The target is a gamma-butyrobetaine hydroxylase-like N-terminal domain-containing protein from Burkholderiaceae.

Target sequence: MTTPDRIELDHRAGTLSLVWADKAPQRISYATLRRECPCAQCRRLRIDGAKVPVVEGVFITHAEPMGYGVQLVFSDQHARGIFPWRYFDELALVDGPTRLLM

Starting minibinder sequence: SSYKKLFKTPLGQRVYLFLKKLVKKYGESEEILEKFMEYLAKNYGEFALPWIEEDYIDEFEEFLKEIS

Predicted structure:
Amino acid sequence: MTTPDRIELDHRAGTLSLVWADKAPQRISYATLRRECPCAQCRRLRIDGAKVPVVEGVFITHAEPMGYGVQLVFSDQHARGIFPWRYFDELALVDGPTRLLM
Amino acid sequence: SSYKKLFKTPLGQRVYLFLKKLVKKYGESEEILEKFMEYLAKNYGEFALPWIEEDYIDEFEEFLKEIS
């Protein structure tokens, strides 16, 4: 199981950054992370075709790494999401930021 | 992959023990436990396993409604 070398919260940009030893760094917006929260509640909403509610200006208030992933707590008090490190490979495909060719 | 592969990891084994207790608390059979684990593996894959206990309780109650 690969963990990132570093995670960073940039509240001015509204992004979480992950720096990996063996793959390209990632930068993912707080809004994307909230929309793509992998908890059962949020996944069921997406499966049912509903939109996950994402308030404007949402930010991460706390990130708790835990071996297999990271729990992200959002400013709307949503704390149910534990993001496995492998899930960030999927998020890179969804968010579509400019990739750094490394 | 089958639910057995998903639940063989150390994290998977801890989740399995919680699910056994959950199913027993609802008075349901080992057959229902297996069907629920299969459901989780099929619909959510490895991403189900990092869920919090509240998520599993909520999802189990929805699963029971679907099979009733």

Every structure and binding outcome here comes from computation, not from experiment.

What do E to F at position 46, E to K at 54, D to A at 55 and E to L at 59 do to binding? Binder E46, D55 and E59 form salt bridges with target R86, R80 and R44 respectively, and binder E54 grazes R80.

They are predicted to weaken it greatly, so the starting design remains the running best. The mutant has no reliable pose, but removing acids that face arginines plausibly costs charge attraction.

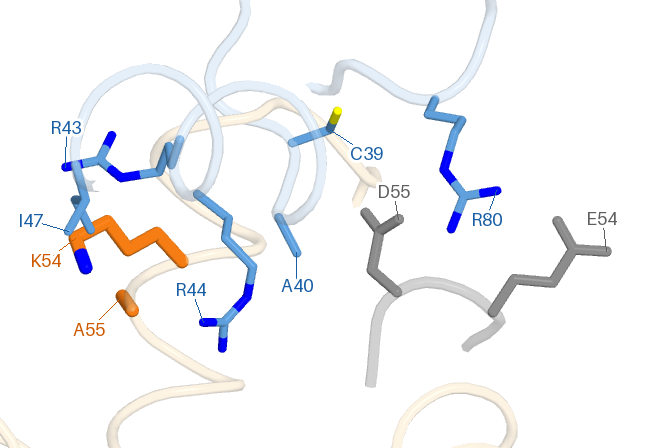
D to A at position 55 and E to K at 54, overlaid on the earlier pose near target A40 and R80, with old side chains gray, new ones orange and target residues blue. Only one of the repeated predictions is pictured each time, with dashes for its possible hydrogen bonds; the text follows the consensus of the predictions, so the two can differ.

Would E to F at position 46, E to F at 54, D to N at 55 and E to K at 59 hurt how this binder sticks? The original acids face target R86, R80 and R44.

Yes, they are predicted to hurt badly, and are dropped. No trustworthy pose emerges. Asparagine keeps roughly the shape of aspartate without its charge, so electrostatics may again contribute.

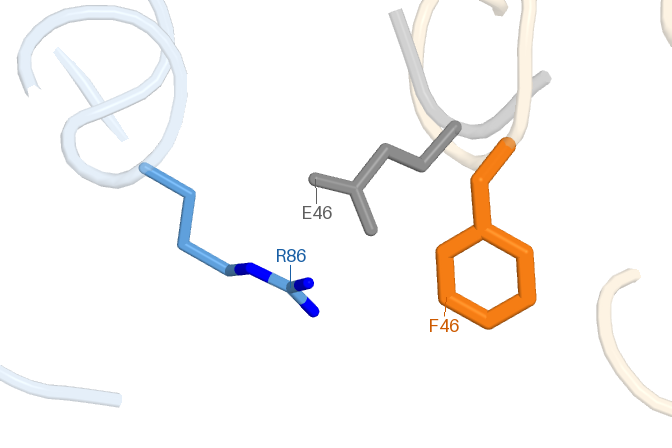
E to F at position 46, overlaid on the earlier pose beside target R86.

Do F to V at position 47, I to Y at 52 and E to Y at 62 weaken binding? Binder F47 rests against target R43, P84, Y87 and E90, binder I52 against target R80, and binder E62 against target R44.

Yes, modelled binding falls far below the running best. The mutant's placement is uncertain, though valine may be too small to cover the phenylalanine's patch.

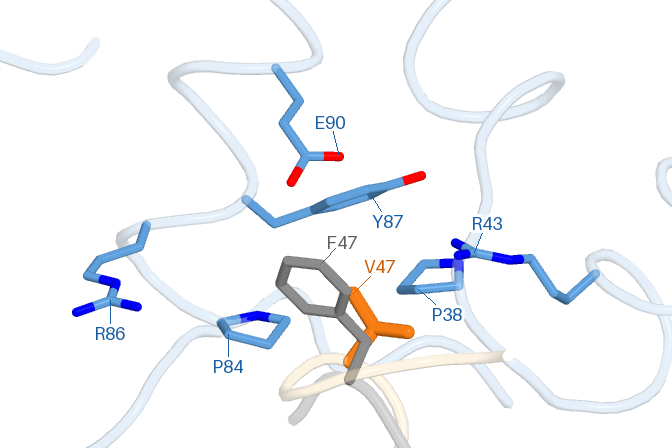
F to V at position 47, among target R43, P84, Y87 and E90.

Do L to V at position 11, F to M at 47, P to L at 50 and D to E at 55 do anything to binding at all? Binder L11 and P50 touch target Y68, binder F47 and P50 share target P84, and binder D55 pairs with target R80.

Yes, predicted binding is much weaker, and the edits are discarded. Even fairly conservative changes can add up badly, and without a dependable pose no contact explains the loss.

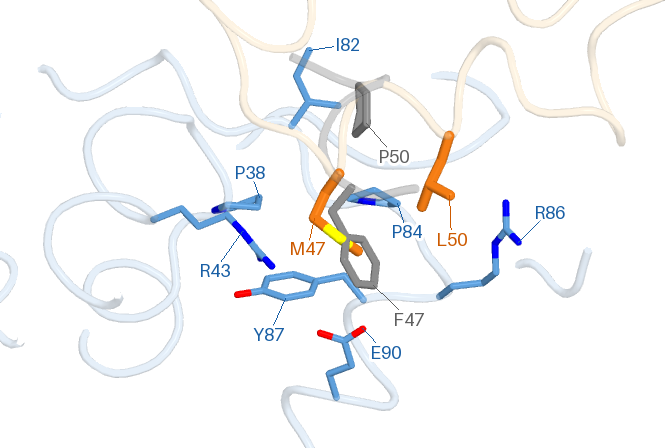
F to M at position 47 and P to L at 50, near target I82, P84 and Y87.

Weaker or stronger: the binder with E to K at position 46, I to A at 52 and E to K at 54? Binder E46 pairs with target R86, while binder I52 and, faintly, E54 touch target R80.

Much weaker in the prediction, so the running best stands. The pose is unresolved, but lysines near arginines could cause repulsion, and alanine offers little packing surface.

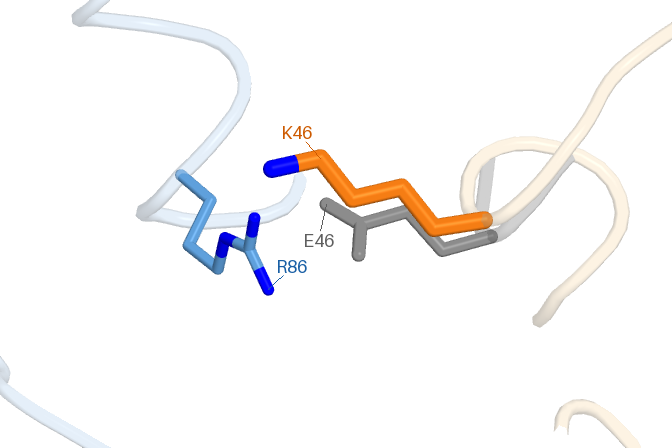
E to K at position 46, overlaid on the earlier pose beside target R86.

What do I to F at position 52, E to Q at 54, D to Q at 55 and E to K at 59 do to binding? The first three original residues gather around target R80, and the fourth pairs with target R44.

They sharply weaken computed binding and are not kept. No convincing complex forms; a reasonable guess is that the binder loses both its fit and its charge match around target R80.

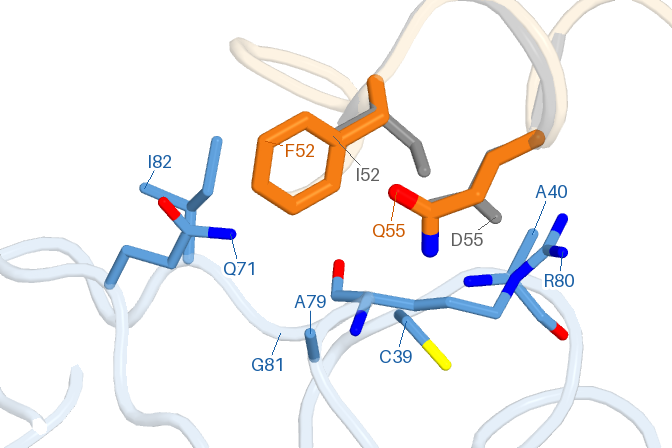
I to F at position 52 and D to Q at 55, overlaid on the earlier pose near target A40, R80 and I82.

Would F to Y at position 47, I to V at 52 and D to N at 55 hurt the binder's hold? Binder F47 lies against target P84 and Y87, while binder I52 and D55 meet target R80.

Yes, a large loss is expected, and the running best is unchanged. The mutant only adds a hydroxyl, trims a carbon and neutralizes an acid, yet lacks a reliable pose, suggesting that this stretch is exacting.

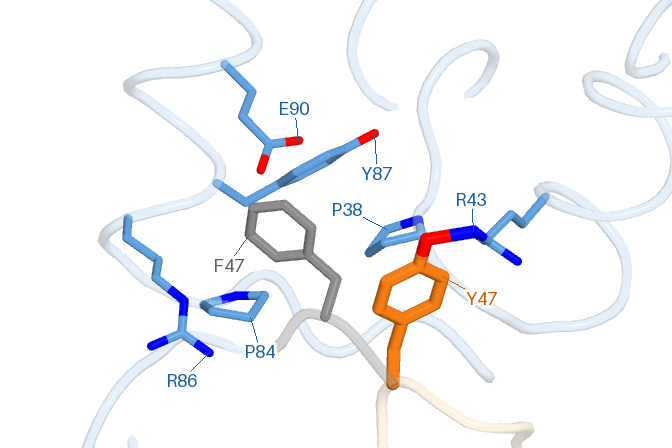
F to Y at position 47, among target R43, P84, Y87 and E90.

Do P to I at position 50, D to Y at 58, E to Q at 62 and E to Y at 66 weaken binding? Binder P50 touches target Y68, I82 and P84, binder D58 pairs with target R80, and binder E62 and E66 meet target R44.

Yes, predicted binding weakens, though less drastically than in the preceding mutants, and the edits are dropped. With the pose uncertain, lost negative charge on the binder's last helix is only a possible cause.

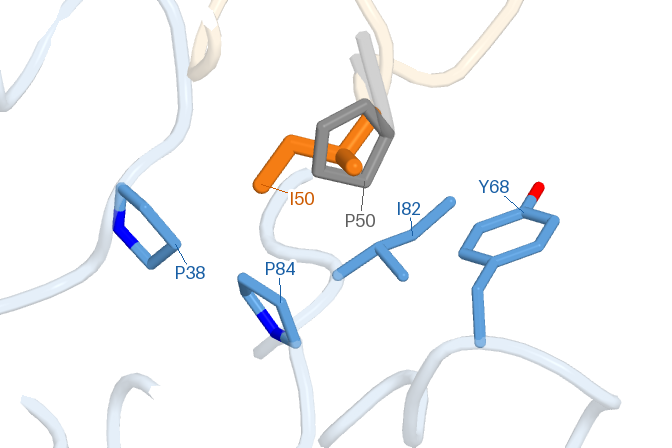
P to I at position 50, near target Y68, I82 and P84.

Do L to R at position 11, E to V at 46 and E to I at 59 affect binding at all? Binder L11 leans on target Y68, and the two glutamates pair with target R86 and R44.

Yes, they greatly weaken modelled binding and are set aside. There is no credible pose to inspect, but a more positive binder may suit this arginine-rich site poorly.

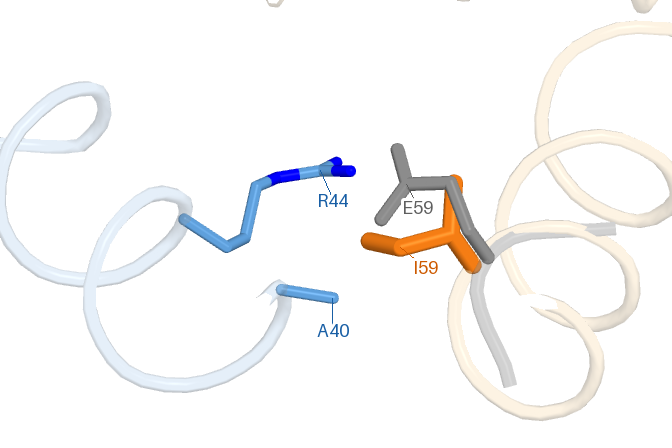
E to I at position 59, beside target A40 and R44.

Weaker or stronger: the binder with E to D at position 54, D to W at 55, E to D at 62 and E to Y at 66? Binder E54 grazes target R80, binder D55 contacts target A40 and R80, and binder E62 and E66 meet target R44.

Far weaker, as computed, so the starting design stays the running best. The pose is unsettled. Tryptophan may crowd the aspartate's site, and neither new aromatic residue can form a salt bridge.

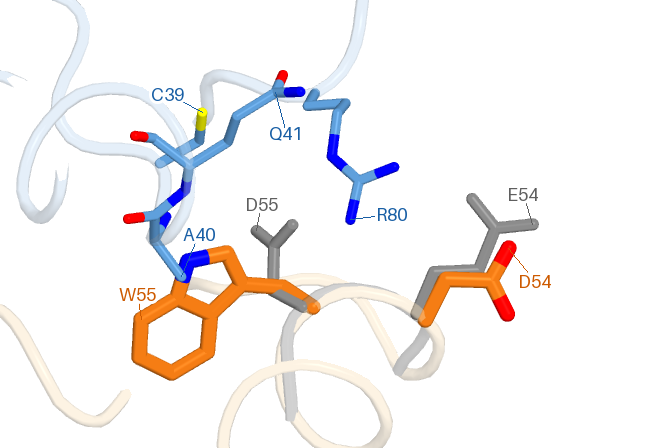
D to W at position 55 and E to D at 54, overlaid on the earlier pose near target A40, Q41 and R80.

What do K to E at position 21, P to Y at 50, D to E at 58 and E to M at 59 do to binding? Binder K21 has no lasting target contact, binder P50 touches target Y68, I82 and P84, and the two acids pair with target R80 and R44.

They greatly strengthen predicted binding, and all four pass into the new running best. Binder Y50 lies against target Y68 and P84, and binder E58 keeps the salt bridge to target R80 while adding a hydrogen bond to target Q41. Binder M59 only brushes target A40 and R44, and binder E21 makes no steady contact. Elsewhere, binder Y39 loses its hydrogen bond to target R44, and binder F47 its contact with target R43. The broad ring and longer acid may outweigh these losses, but no edit is tested alone.

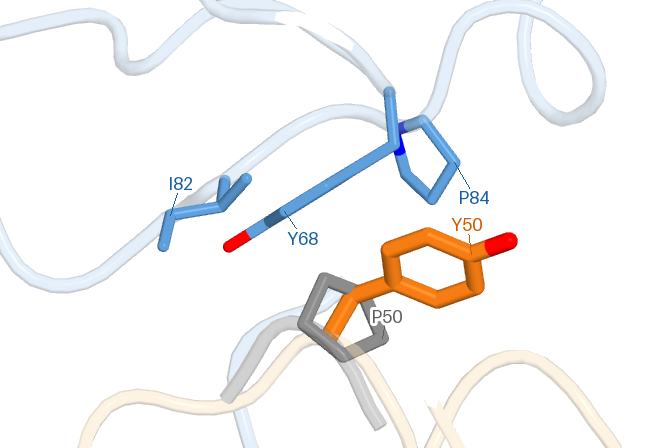
P to Y at position 50, near target Y68, I82 and P84.

Would N to T at position 43, F to Y at 47 and Y to M at 50 hurt how the binder sticks? Binder N43 skims target R43 and I47, binder F47 touches target P84, Y87 and E90, and binder Y50 meets target Y68 and P84.

Yes, they are predicted to hurt severely, and are dropped. Binder T43 skims target I47, binder Y47 touches target R43 and Y87 and hydrogen-bonds to E90, and binder M50 keeps the tyrosine's partners. Binder E46 loses its salt bridge. Flexible methionine may cover the same neighbours less well than a ring.

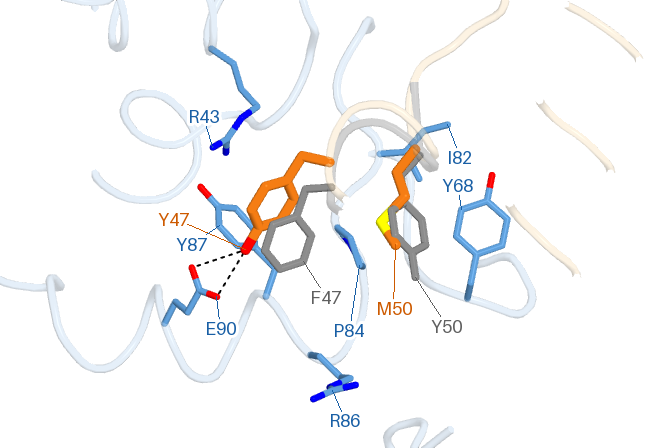
F to Y at position 47 and Y to M at 50, near target Y68, P84, Y87 and E90.

Do E to D at position 46, Y to M at 50 and I to M at 52 weaken binding? In this binder loop, E46 pairs with target R86, Y50 touches target Y68 and P84, and I52 touches target R80 and I82.

Yes, computed binding drops steeply, and the running best holds. Both methionines retain their predecessors' partners, but binder D46 has no stable contact, perhaps because it is too short. Binder F47 trades target E90 for P38 and R43. The methionines may also fit less snugly.

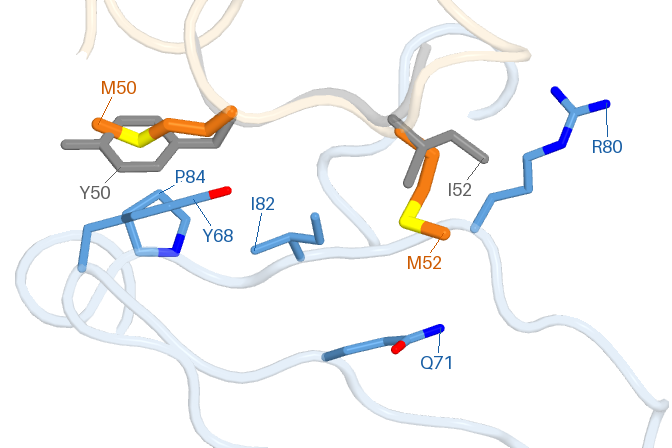
Y to M at position 50 and I to M at 52, near target Y68, R80, I82 and P84.

Do E to Y at position 46, E to L at 58 and E to Y at 62 do anything to binding? Binder E46 pairs with target R86, binder E58 bonds with target Q41 and R80, and binder E62 grazes target R44.

Yes, they strengthen predicted binding, and all three join the running best. Binder Y46 lies against target P84 and R86 and hydrogen-bonds to target E90. Binder L58 touches target Q41, binder Y62 has no lasting contact, and binder F47 trades target P84 and E90 for P38 and R43. The tyrosine at 46 plausibly repays the lost salt bridge, though its share is not isolated. Evidently, not every acid is needed.

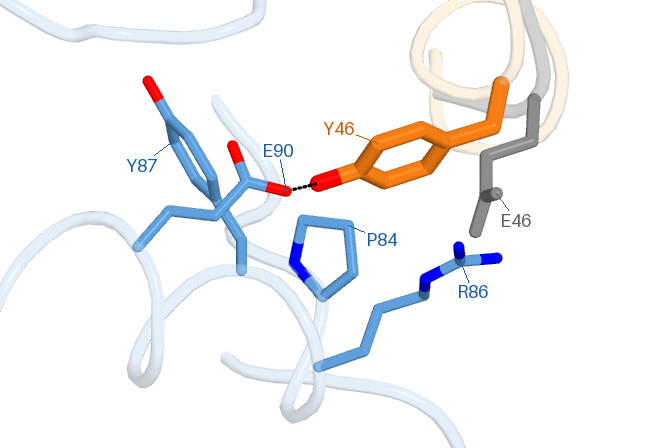
E to Y at position 46, among target P84, R86, Y87 and E90.

Weaker or stronger: the binder with F to W at position 47, I to V at 52 and E to W at 54? Binder F47 touches target P38, R43 and Y87, binder I52 meets target R80 and I82, and binder E54 skims R80.

Much weaker, by prediction, so none is kept. Binder W47 spreads over target R43, P84, R86, Y87 and E90, binder V52 keeps only target I82, and binder W54 meets target R80. Binder Y46 switches its hydrogen bond from target E90 to R86, and binder L11 leaves target Y68. The bulkier ring may displace its neighbours.

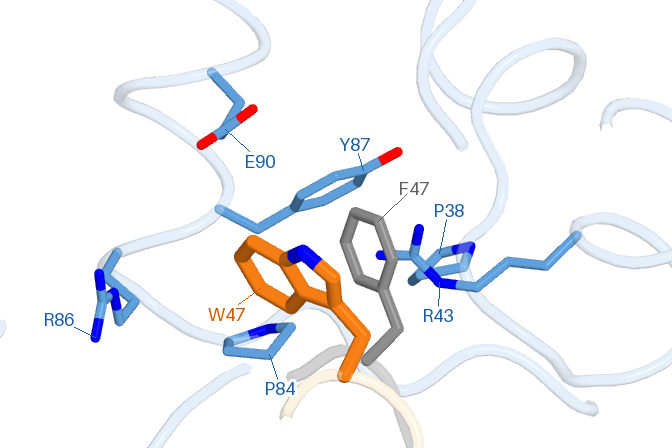
F to W at position 47, among target R43, P84, R86, Y87 and E90.

What do Y to A at position 39, Y to M at 50 and I to Q at 52 do to binding? Binder Y39 hydrogen-bonds to target R44 in the running best, binder Y50 touches target Y68 and P84, and binder I52 touches target R80 and I82.

They weaken modelled binding greatly and are discarded. Binder A39 loses contact, while M50 and Q52 keep the old partners. Q52 adds hydrogen bonds to the backbone of target A79 and R80, and binder E54 settles against R80. These gains apparently cannot offset losing both tyrosines.

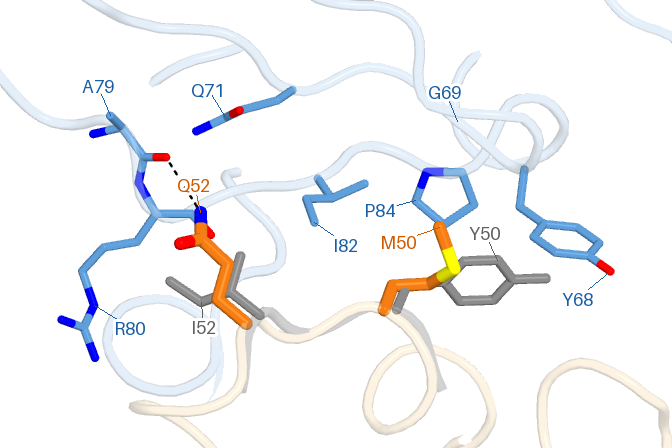
I to Q at position 52 and Y to M at 50, near target Y68, A79, R80 and P84.

Would L to Q at position 11, Y to A at 39, E to L at 54 and E to D at 66 hurt binding? Binder L11 touches target Y68, binder Y39 and E66 bond with target R44, and binder E54 brushes target R80.

Yes, a heavy loss is predicted, leaving the running best in place. Binder Q11 still meets target Y68, but binder A39, L54 and D66 make no steady contact. Releasing target R44 from both a hydrogen bond and a salt bridge is a likely contributor.

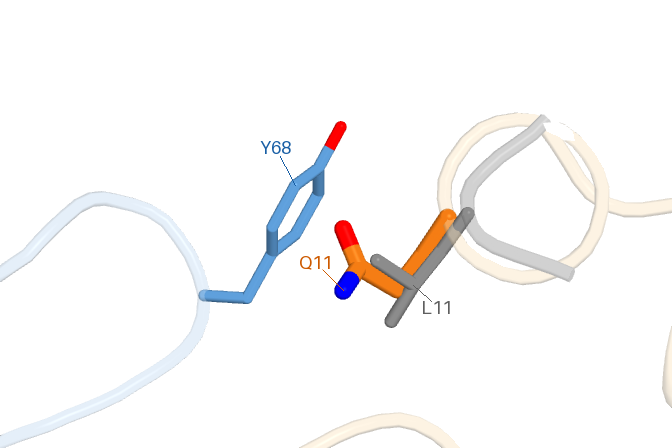
L to Q at position 11, beside target Y68.

Do N to F at position 43, Y to W at 44, W to Y at 51 and L to Y at 58 weaken binding? Binder N43 grazes target I47, binder Y44 touches target R43 and I47, and binder L58 meets target Q41. Binder W51 rests on target C39 and A40 and hydrogen-bonds to the backbone of target P38.

Yes, expected binding falls sharply, and the edits are dropped. No dependable pose shows why, though crowding by larger rings or loss of the tryptophan's fit could contribute.

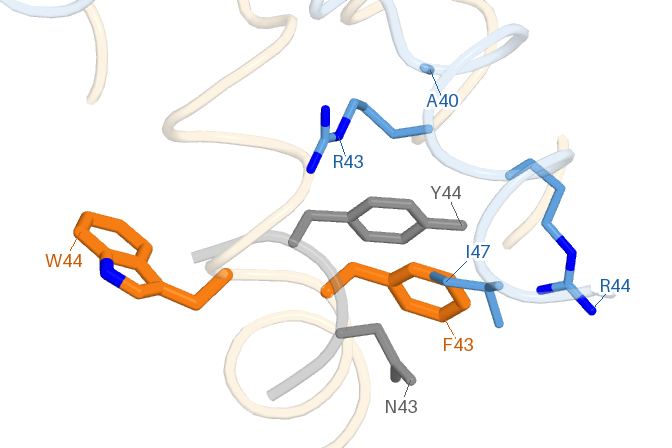
Y to W at position 44 and N to F at 43, overlaid on the earlier pose near target R43, R44 and I47.

The overall best design, predicted to bind far better than the start, carries K to E at position 21, E to Y at 46, P to Y at 50, D to L at 58, E to M at 59 and E to Y at 62.

Final sequence: SSYKKLFKTPLGQRVYLFLKELVKKYGESEEILEKFMEYLAKNYGYFALYWIEEDYILMFEYFLKEIS

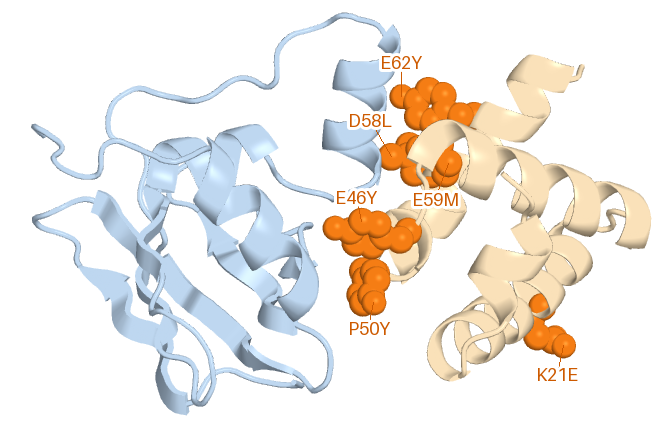
The final complex, with the target pale blue, the binder pale orange and side chains that differ from the start as orange spheres.

The predictions favor an aromatic-rich binder loop: Y46 against target P84, R86 and E90; F47 against target P38, R43 and Y87; Y50 against target Y68 and P84; and W51 against target P38, C39 and A40. Around it, they favor binder I52 and an acidic D55 at target R80, with binder Y39 and the long acid E66 bonding to target R44. Binder L11, Y44, L58 and M59 add packing against target Y68, I47, Q41 and A40 respectively.

Because edits always come in groups, advice on any one position is tentative. The acids at binder positions 46, 58, 59 and 62 can give way to suitable uncharged side chains. The predictions disfavor adding positive charge near the target's arginines, shortening the acids at binder positions 46 and 66, using a nonaromatic residue at 50, and replacing binder Y39, F47, I52 or D55.